Biochemist: What is the target, and where is its site?

Structural biologist: It is an archaeal protein containing a polymerase nucleotidyl transferase domain. The site combines helices, strand residues and a loop, offering greasy side chains alongside polar ones.

Biochemist: Here are the sequences, each numbered sequentially, without antibody numbering.

Target: MTVRQAILTGSRATGSYLEDSDVDLIIVSDDFSKMQLPERLRYLQKQWKSKIPLEAFGYTVDEFATLRRKSTYVKEAVRTGIVLVDRRTPTTS

Starting nanobody: QVQLQESGGGLVQAGGSLRLSCAASGGSISDYNVGWFRQAPGKEREFVAASYWLGGGTYYADSVRGRFTISRDNAKNTVYLEMNSLKPEDTAVYYCAAGDPGGYTVSRPRSYDFWGQGTQVTVSS

Predicted complex (target, then binder):
């Protein structure tokens, strides 16, 4: 899968976590365009190898752009999260 | 700011069918995850079904899977719950709810910011 962005969010991003706190991730990839939202969660859970619980949601680039405008939750995640991956297409001009 | 109003509840015999409606105003239902919850007297509010904001999916409690269907009509700004093969244990007040489209867990009441007033469904044996 080609990951365009990955953001760690929630208590682990802010440093207010307990050792057993969930890992909250936002994964942005256009490979999700062929999956419905519940299927994306199952897919991401299947890739997760840790015993630490995962809360992850996958969005396409366009969906994430929409959510950055419309979702208080995603706005907060972008504001306070730790960017783990950022592979946006570079601009040559 | 979105306001939700349920309708379509009533009394029905076991094995019967009902369709609940959730009409939205003050905002577009297409911008939200939408869920149906129910609460019987003396019990906690229980998840029934959810429809994700992006036209990708639905999720059902095990107790209703195969019998209930959630759907949307964005042109009418309305969400439906079609209930078939009703049982006495389905008796409850049914609430629709709308939540932030970036919310992760659609089965939790805390994922929803806006709630309807509820409609009573009573299934007689």
């Amino acid at each position: 899968m080609t990951v365009r962005q990955a953001i760690l969010t929630g208590s682990r991003a802010t440093g207010s976590y307990l050792e057993d706190s969930d890992v909250d991730l936002i994964i942005v990839s256009d490979d999700f365009s062929k999956m419905q939202l519940p299927e994306r969660l199952r897919y991401l859970q299947k890739q997760w190898k840790s015993k630490i619980p995962l809360e992850a949601f996958g969005y396409t680039v366009d969906e994430f752009a929409t959510l950055r405008r419309k979702s208080t939750y995603v706005k907060e995640a972008v504001r306070t999260g730790i960017v783990l991956v950022d592979r946006r297409t570079p601009t040559t001009s | 700011q979105v306001q939700l109003q349920e309708s379509g509840g009533g009394l029905v015999q076991a094995g019967g069918s009902l369709r609940l409606s959730c009409a939205a105003s003050g905002g577009s239902i297409s911008d939200y995850n939408v869920g149906w919850f129910r609460q019987a007297p003396g019990k906690e509010r229980e998840f029934v079904a959810a429809s994700y904001w992006l036209g990708g999916g639905t999720y059902y409690a095990d107790s209703v899977r195969g019998r209930f269907t959630i759907s949307r009509d964005n042109a009418k700004n309305t969400v439906y719950l079609e209930m078939n093969s009703l049982k006495p244990e389905d008796t409850a007040v049914y609430y629709c709810a709308a939540g932030d489209p970036g919310g992760y867990t659609v089965s939790r009441p805390r994922s929803y910011d806006f709630w309807g007033q509820g409609t009573q469904v009573t299934v007689s044996s």

How do they meet?

Structural biologist: Every structure and outcome here is a computed prediction, untested by experiment. The binder's CDR2 lies against target L37, P38, F57, E63, T66 and L67, while CDR3 reaches E55, F57, L67 and S71 through Y73. Binder D31 and R108 form salt bridges with target K70 and E55, respectively.

Biochemist: The first round is Y52E/G103P/Y104F. What do those binder residues touch?

Structural biologist: Y52, in CDR2, rests on target L37, P38 and F57. In CDR3, G103 grazes F57, and Y104 meets F57 and Y73. The set is predicted to destabilize the complex, and no reliable pose emerges. A charge against a greasy patch may be costly, but the substitutions cannot be separated.

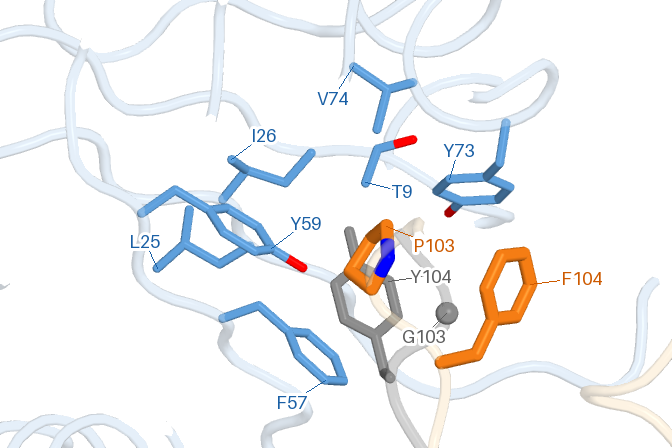
Y104F and G103P near target F57, Y59 and Y73, with old side chains gray, new ones orange and target residues blue. These views use one predicted model apiece and draw its polar contacts as dashes; a bond that most other predictions lack is treated as absent in the text.

Biochemist: What about G102S, where the glycine backbone hydrogen-bonds to target S71?

Structural biologist: It is predicted to stabilize the complex and becomes the best design so far. The pose shifts: the serine touches target L67, its backbone bonds to target Y59, and binder Y104 leaves Y73 for the L37 patch. That rearrangement may explain the gain.

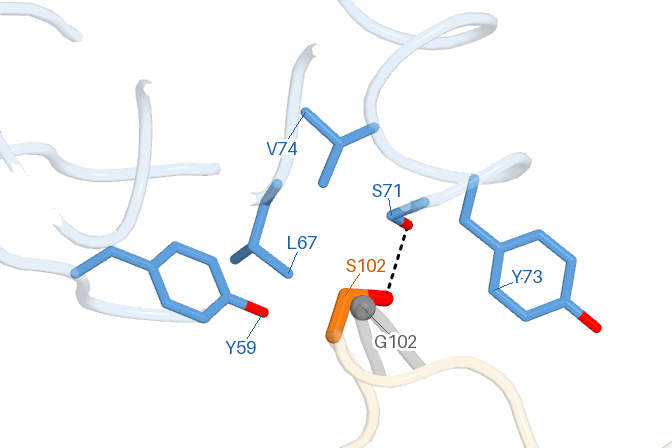
G102S beside target Y59, L67 and S71.

Biochemist: Building on that, S102Y/Y104W/R110N?

Structural biologist: S102 has those new contacts, and R110, also in CDR3, has no steady partner. Y104 lies against target L37, R40, L41, F57 and Y59 and bonds to the G58 backbone. Strong destabilization is predicted, with no trustworthy pose. The larger rings might crowd the loop.

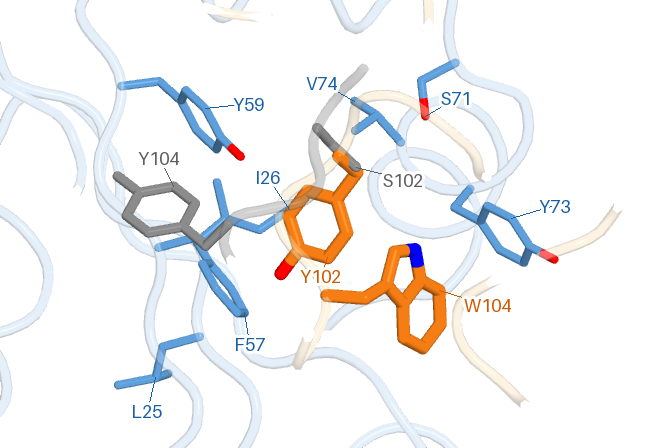
S102Y and Y104W near target F57, Y59 and Y73.

Biochemist: And D100Y on its own?

Structural biologist: This CDR3 aspartate hydrogen-bonds to target S71 and the T72 backbone, and leans on Y73. Tyrosine is predicted to destabilize the complex greatly, leaving the pose uncertain. A bulky ring probably cannot reproduce a compact carboxylate's hydrogen bonds.

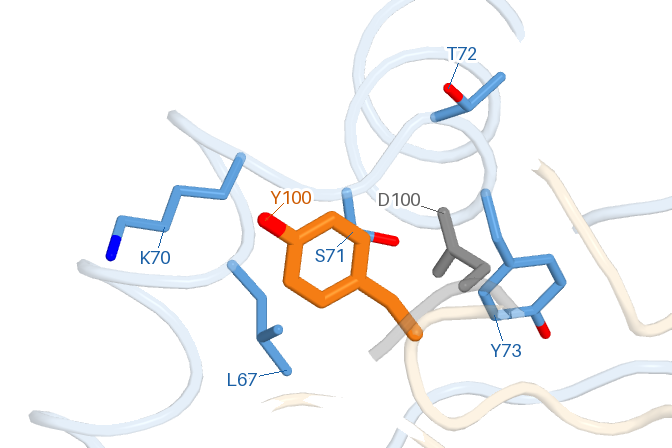
D100Y beside target S71, T72 and Y73.

Biochemist: What happens with W53G/S102G/Y104G?

Structural biologist: W53, in CDR2, covers target T66 and L67; S102 touches L67 and Y59, and Y104 spans the L37–F57 patch. Predicted stability is essentially unchanged, so the set is not kept. In a shifted pose, G53 loses steady contact and G104 only brushes E55 and F57, while G102 keeps the backbone bond. Binder L54 gains L67 and T105 bonds to E55, perhaps compensating.

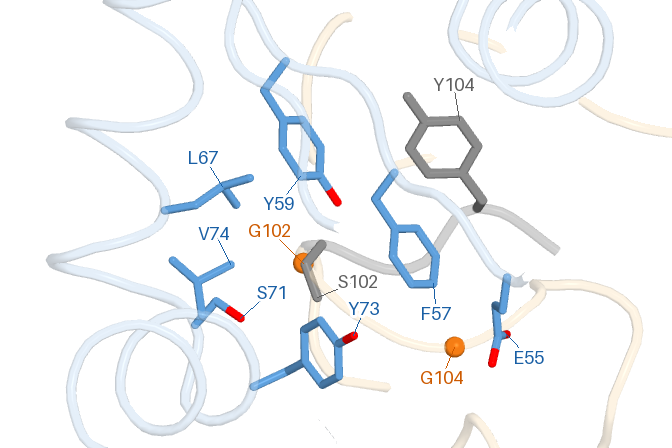
S102G and Y104G near target E55, F57 and Y59.

Biochemist: Next is D100S, at the aspartate holding target S71 and T72.

Structural biologist: The prediction is a much less stable complex, with no dependable pose. Serine is small, so bulk alone cannot explain this position; the carboxylate's reach and charge probably matter.

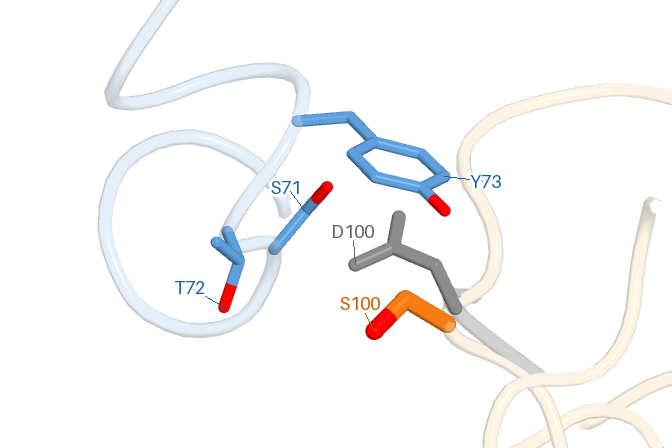
D100S laid onto the earlier design's pose, beside target S71, T72 and Y73.

Biochemist: How does Y104P fare?

Structural biologist: It removes the ring spanning target L37, L41 and F57, along with the bond to G58. This is predicted to destabilize the complex severely, and the binder cannot be placed with confidence. Proline restricts the backbone, perhaps in a way this version of the loop cannot accommodate.

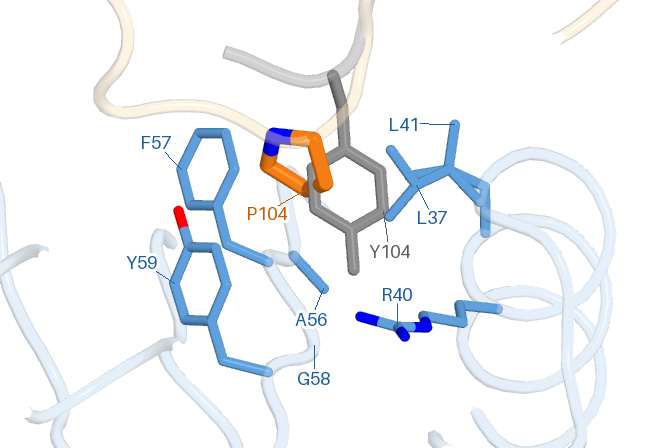
Y104P near target L37, L41, F57 and G58.

Biochemist: And Y52L/D100E/S102I?

Structural biologist: Y52 touches target L37, D100 holds S71 and T72, and S102 meets Y59 and L67. Together the substitutions are predicted to be highly destabilizing, with no credible pose. Glutamate keeps the charge but may overreach, though either companion could be responsible.

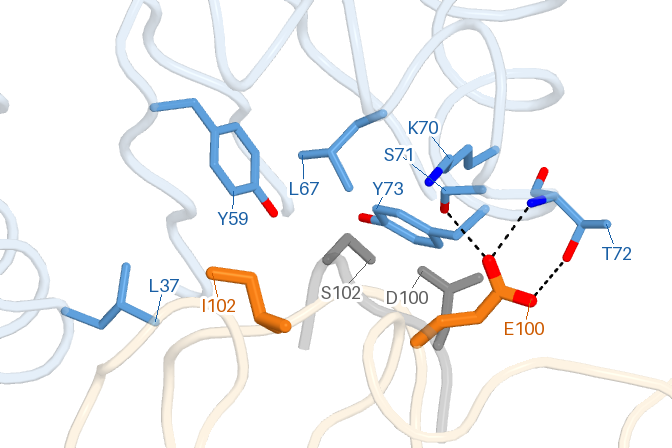
D100E and S102I near target Y59, L67, S71 and T72.

Biochemist: What about Y104I, again replacing the ring on the target's L37–F57 patch?

Structural biologist: Isoleucine is predicted to destabilize the complex. It retains only target F57, and binder S102 loses L67. It apparently covers too little to replace tyrosine in this loop.

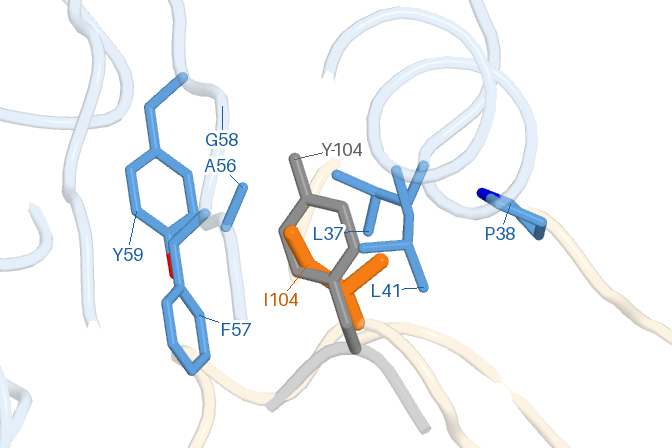
Y104I near target L37, L41 and F57.

Biochemist: Suppose it comes with company, as L54I/P101L/Y104I?

Structural biologist: Besides Y104's broad contact, that alters CDR2's L54, on target L37 and E63, and CDR3's P101, on L67 and S71. The complex is predicted to be about as stable as the best design so far, which stays. The pose moves, putting I54 on target Y59 and E63, L101 on K70 and I104 on F57. The added substitutions seem to offset Y104I, though their shares are unknown.

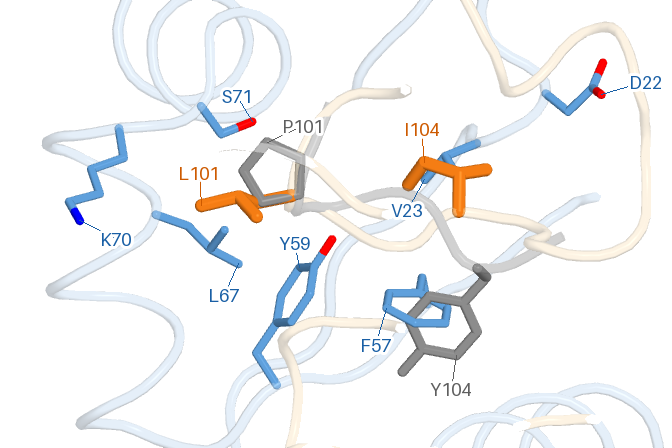
Y104I and P101L near target F57, L67 and K70.

Biochemist: Then comes S102G/G103I/Y104P.

Structural biologist: S102 contacts target Y59 and L67, G103 has no steady partner, and Y104 covers the L37–F57 patch. This combination is predicted to stabilize the complex greatly and is carried forward. G102 keeps the backbone bond to target Y59, I103 settles against F57 and Y73, P104 touches F57, and binder T105 gains L41 and F57. Proline alone was costly, so its effect evidently depends on its neighbours. Perhaps glycine lets the loop turn while isoleucine supplies nonpolar contact.

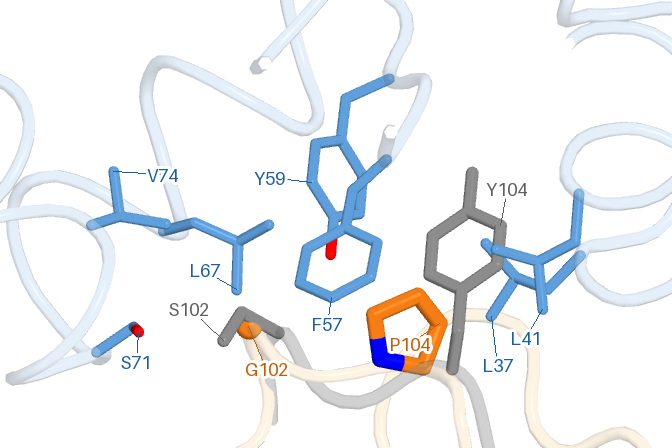
Y104P and S102G near target L41, F57 and Y59.

Biochemist: From there, Y52I/G102Y/I103V?

Structural biologist: Y52 rests on target L37 and P38, G102 bonds to Y59, and I103 meets F57 and Y73. A large loss of stability is predicted, and the pose is unresolved. Crowding at 102 or reduced coverage at 52 and 103 could each contribute.

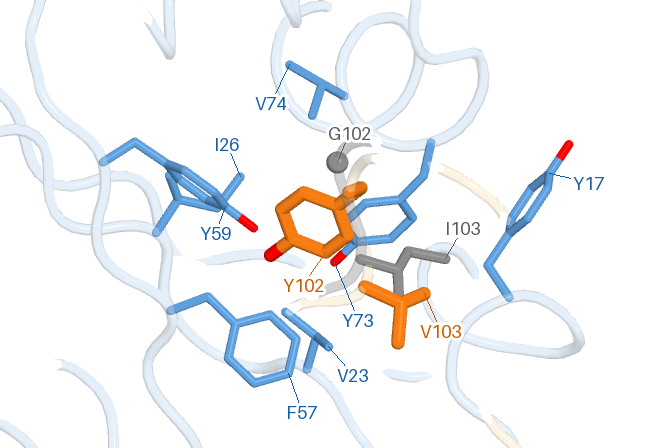
G102Y and I103V near target F57, Y59 and Y73.

Biochemist: What does T105L do, given that this CDR3 threonine sits on target L41 and F57?

Structural biologist: It is predicted to destabilize the complex. Leucine keeps both and adds E55, but binder I103 loses F57 and L54 loses target Y59. The larger side chain may displace better contacts nearby.

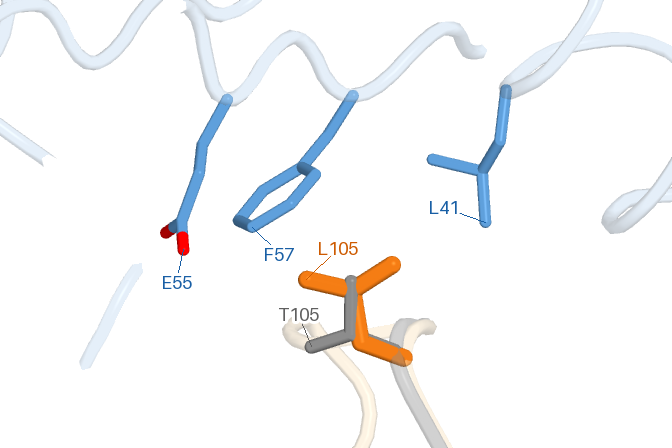
T105L beside target L41, E55 and F57.

Biochemist: And T105Y, at the same L41 and F57 contact?

Structural biologist: Here too the complex is predicted to be less stable. Tyrosine adds target E55 and a hydrogen bond to the A56 backbone, yet binder W53 loses K70 and I103 again loses F57. Extra contact at 105 seems to come at its neighbour's expense.

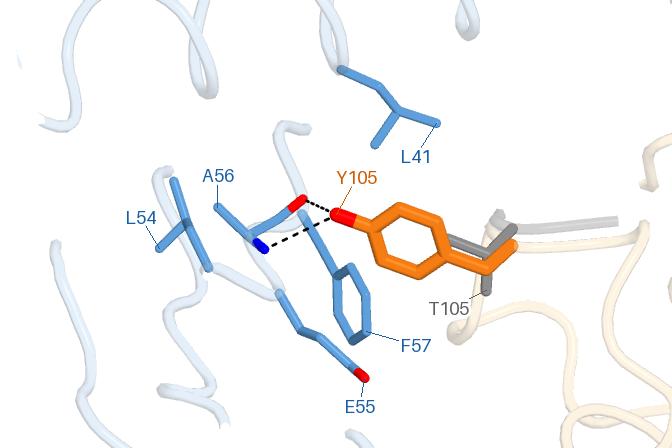
T105Y beside target L41, E55, A56 and F57.

Biochemist: How about D100V?

Structural biologist: The aspartate now bonds to target S71 and the backbones of both T72 and Y73. Valine is predicted to destabilize the complex sharply, with no convincing pose. Its side chain cannot hydrogen-bond, which probably leaves those groups unsatisfied.

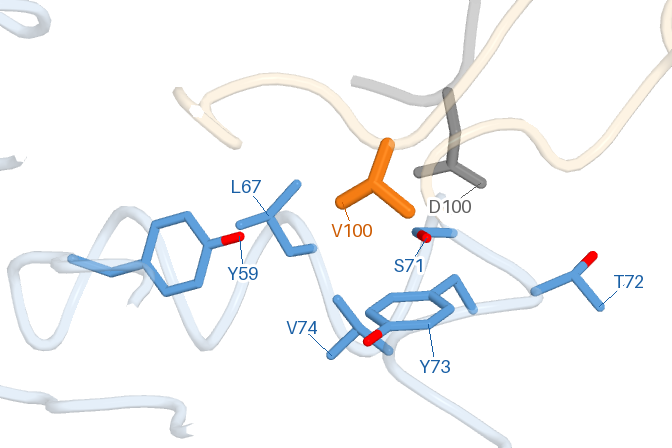
D100V near target S71, T72 and Y73.

Biochemist: And D100L, against that same S71–Y73 stretch?

Structural biologist: Heavy destabilization is again predicted, and the placement is unreliable. Leucine roughly matches aspartate's shape, suggesting that the polar chemistry is what counts.

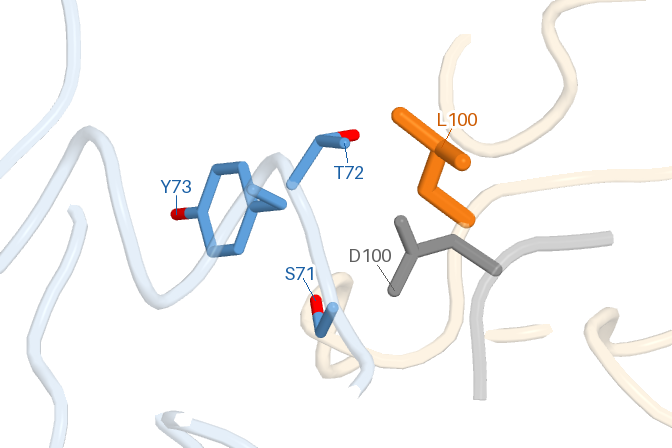
D100L beside target S71, T72 and Y73.

Biochemist: What of Y52V/D100N/G102L?

Structural biologist: These positions contact target L37 and P38, S71 through Y73, and Y59, respectively. The set is predicted to destabilize the complex profoundly, without a settled pose. Asparagine lacks the charge, but its effect is entangled with the other substitutions.

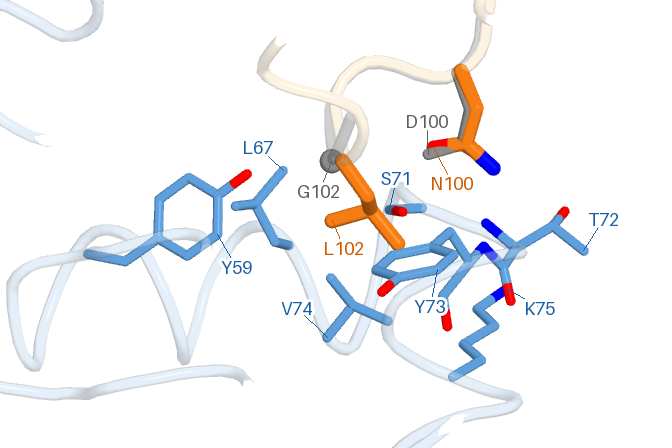
G102L and D100N laid onto the earlier design's pose, near target Y59, S71 and T72.

Biochemist: And W53L, where the tryptophan lies across target T66, L67 and K70?

Structural biologist: Leucine is predicted to stabilize the complex and is kept. It only skims T66 and K70, but binder L54 gains T66 and P101 gains K70. Removing bulk may let these neighbours settle closer.

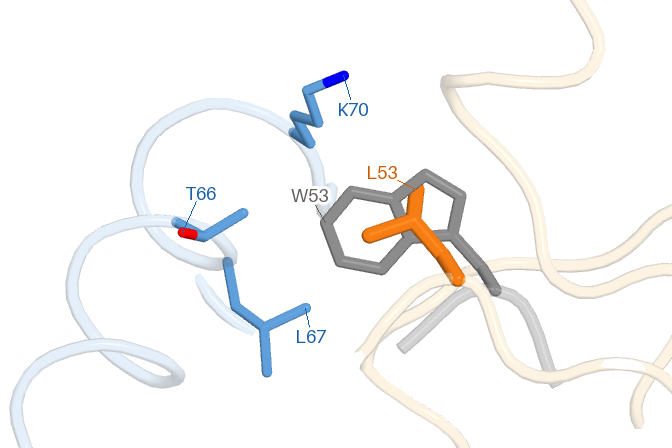
W53L beside target T66, L67 and K70.

Biochemist: Which design is best overall?

Structural biologist: That one, carrying W53L/G103I/Y104P, with glycine restored at 102. Its modelled interface is confident, and the complex is predicted to be far more stable than at the start.

Its sequence: QVQLQESGGGLVQAGGSLRLSCAASGGSISDYNVGWFRQAPGKEREFVAASYLLGGGTYYADSVRGRFTISRDNAKNTVYLEMNSLKPEDTAVYYCAAGDPGIPTVSRPRSYDFWGQGTQVTVSS

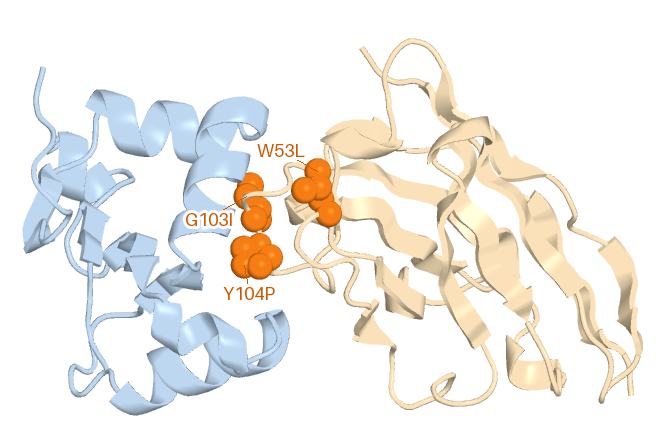
The whole final complex, target pale blue and binder pale orange, with side chains differing from the start as orange spheres.

Biochemist: So what does this target want from a binder?

Structural biologist: The predictions favor aspartate at binder position 100, hydrogen-bonding to target S71 and the T72 and Y73 backbone. Every lone replacement was very costly, while glutamate and asparagine appeared only in combinations. Beside it, P101 rests on target L67, K70 and S71, and position 102 seems best kept small, its backbone bonding to target Y59 and S71.

They also favor G102, I103 and P104 as a unit, presenting nonpolar surface to target L41, F57 and Y73, followed by compact threonine at 105. In CDR2, leucine is preferred to tryptophan at 53, with L54 covering target Y59, E63, T66 and L67. Binder Y52 stays on L37 and P38, though it was never changed alone. The salt bridges from binder D31 to target K70 and from R108 to E55 persist, but were never probed.

The predictions argue against losing the aspartate, enlarging 105, or introducing proline at 104 without its accompanying substitutions, and more tentatively against bulk at 102.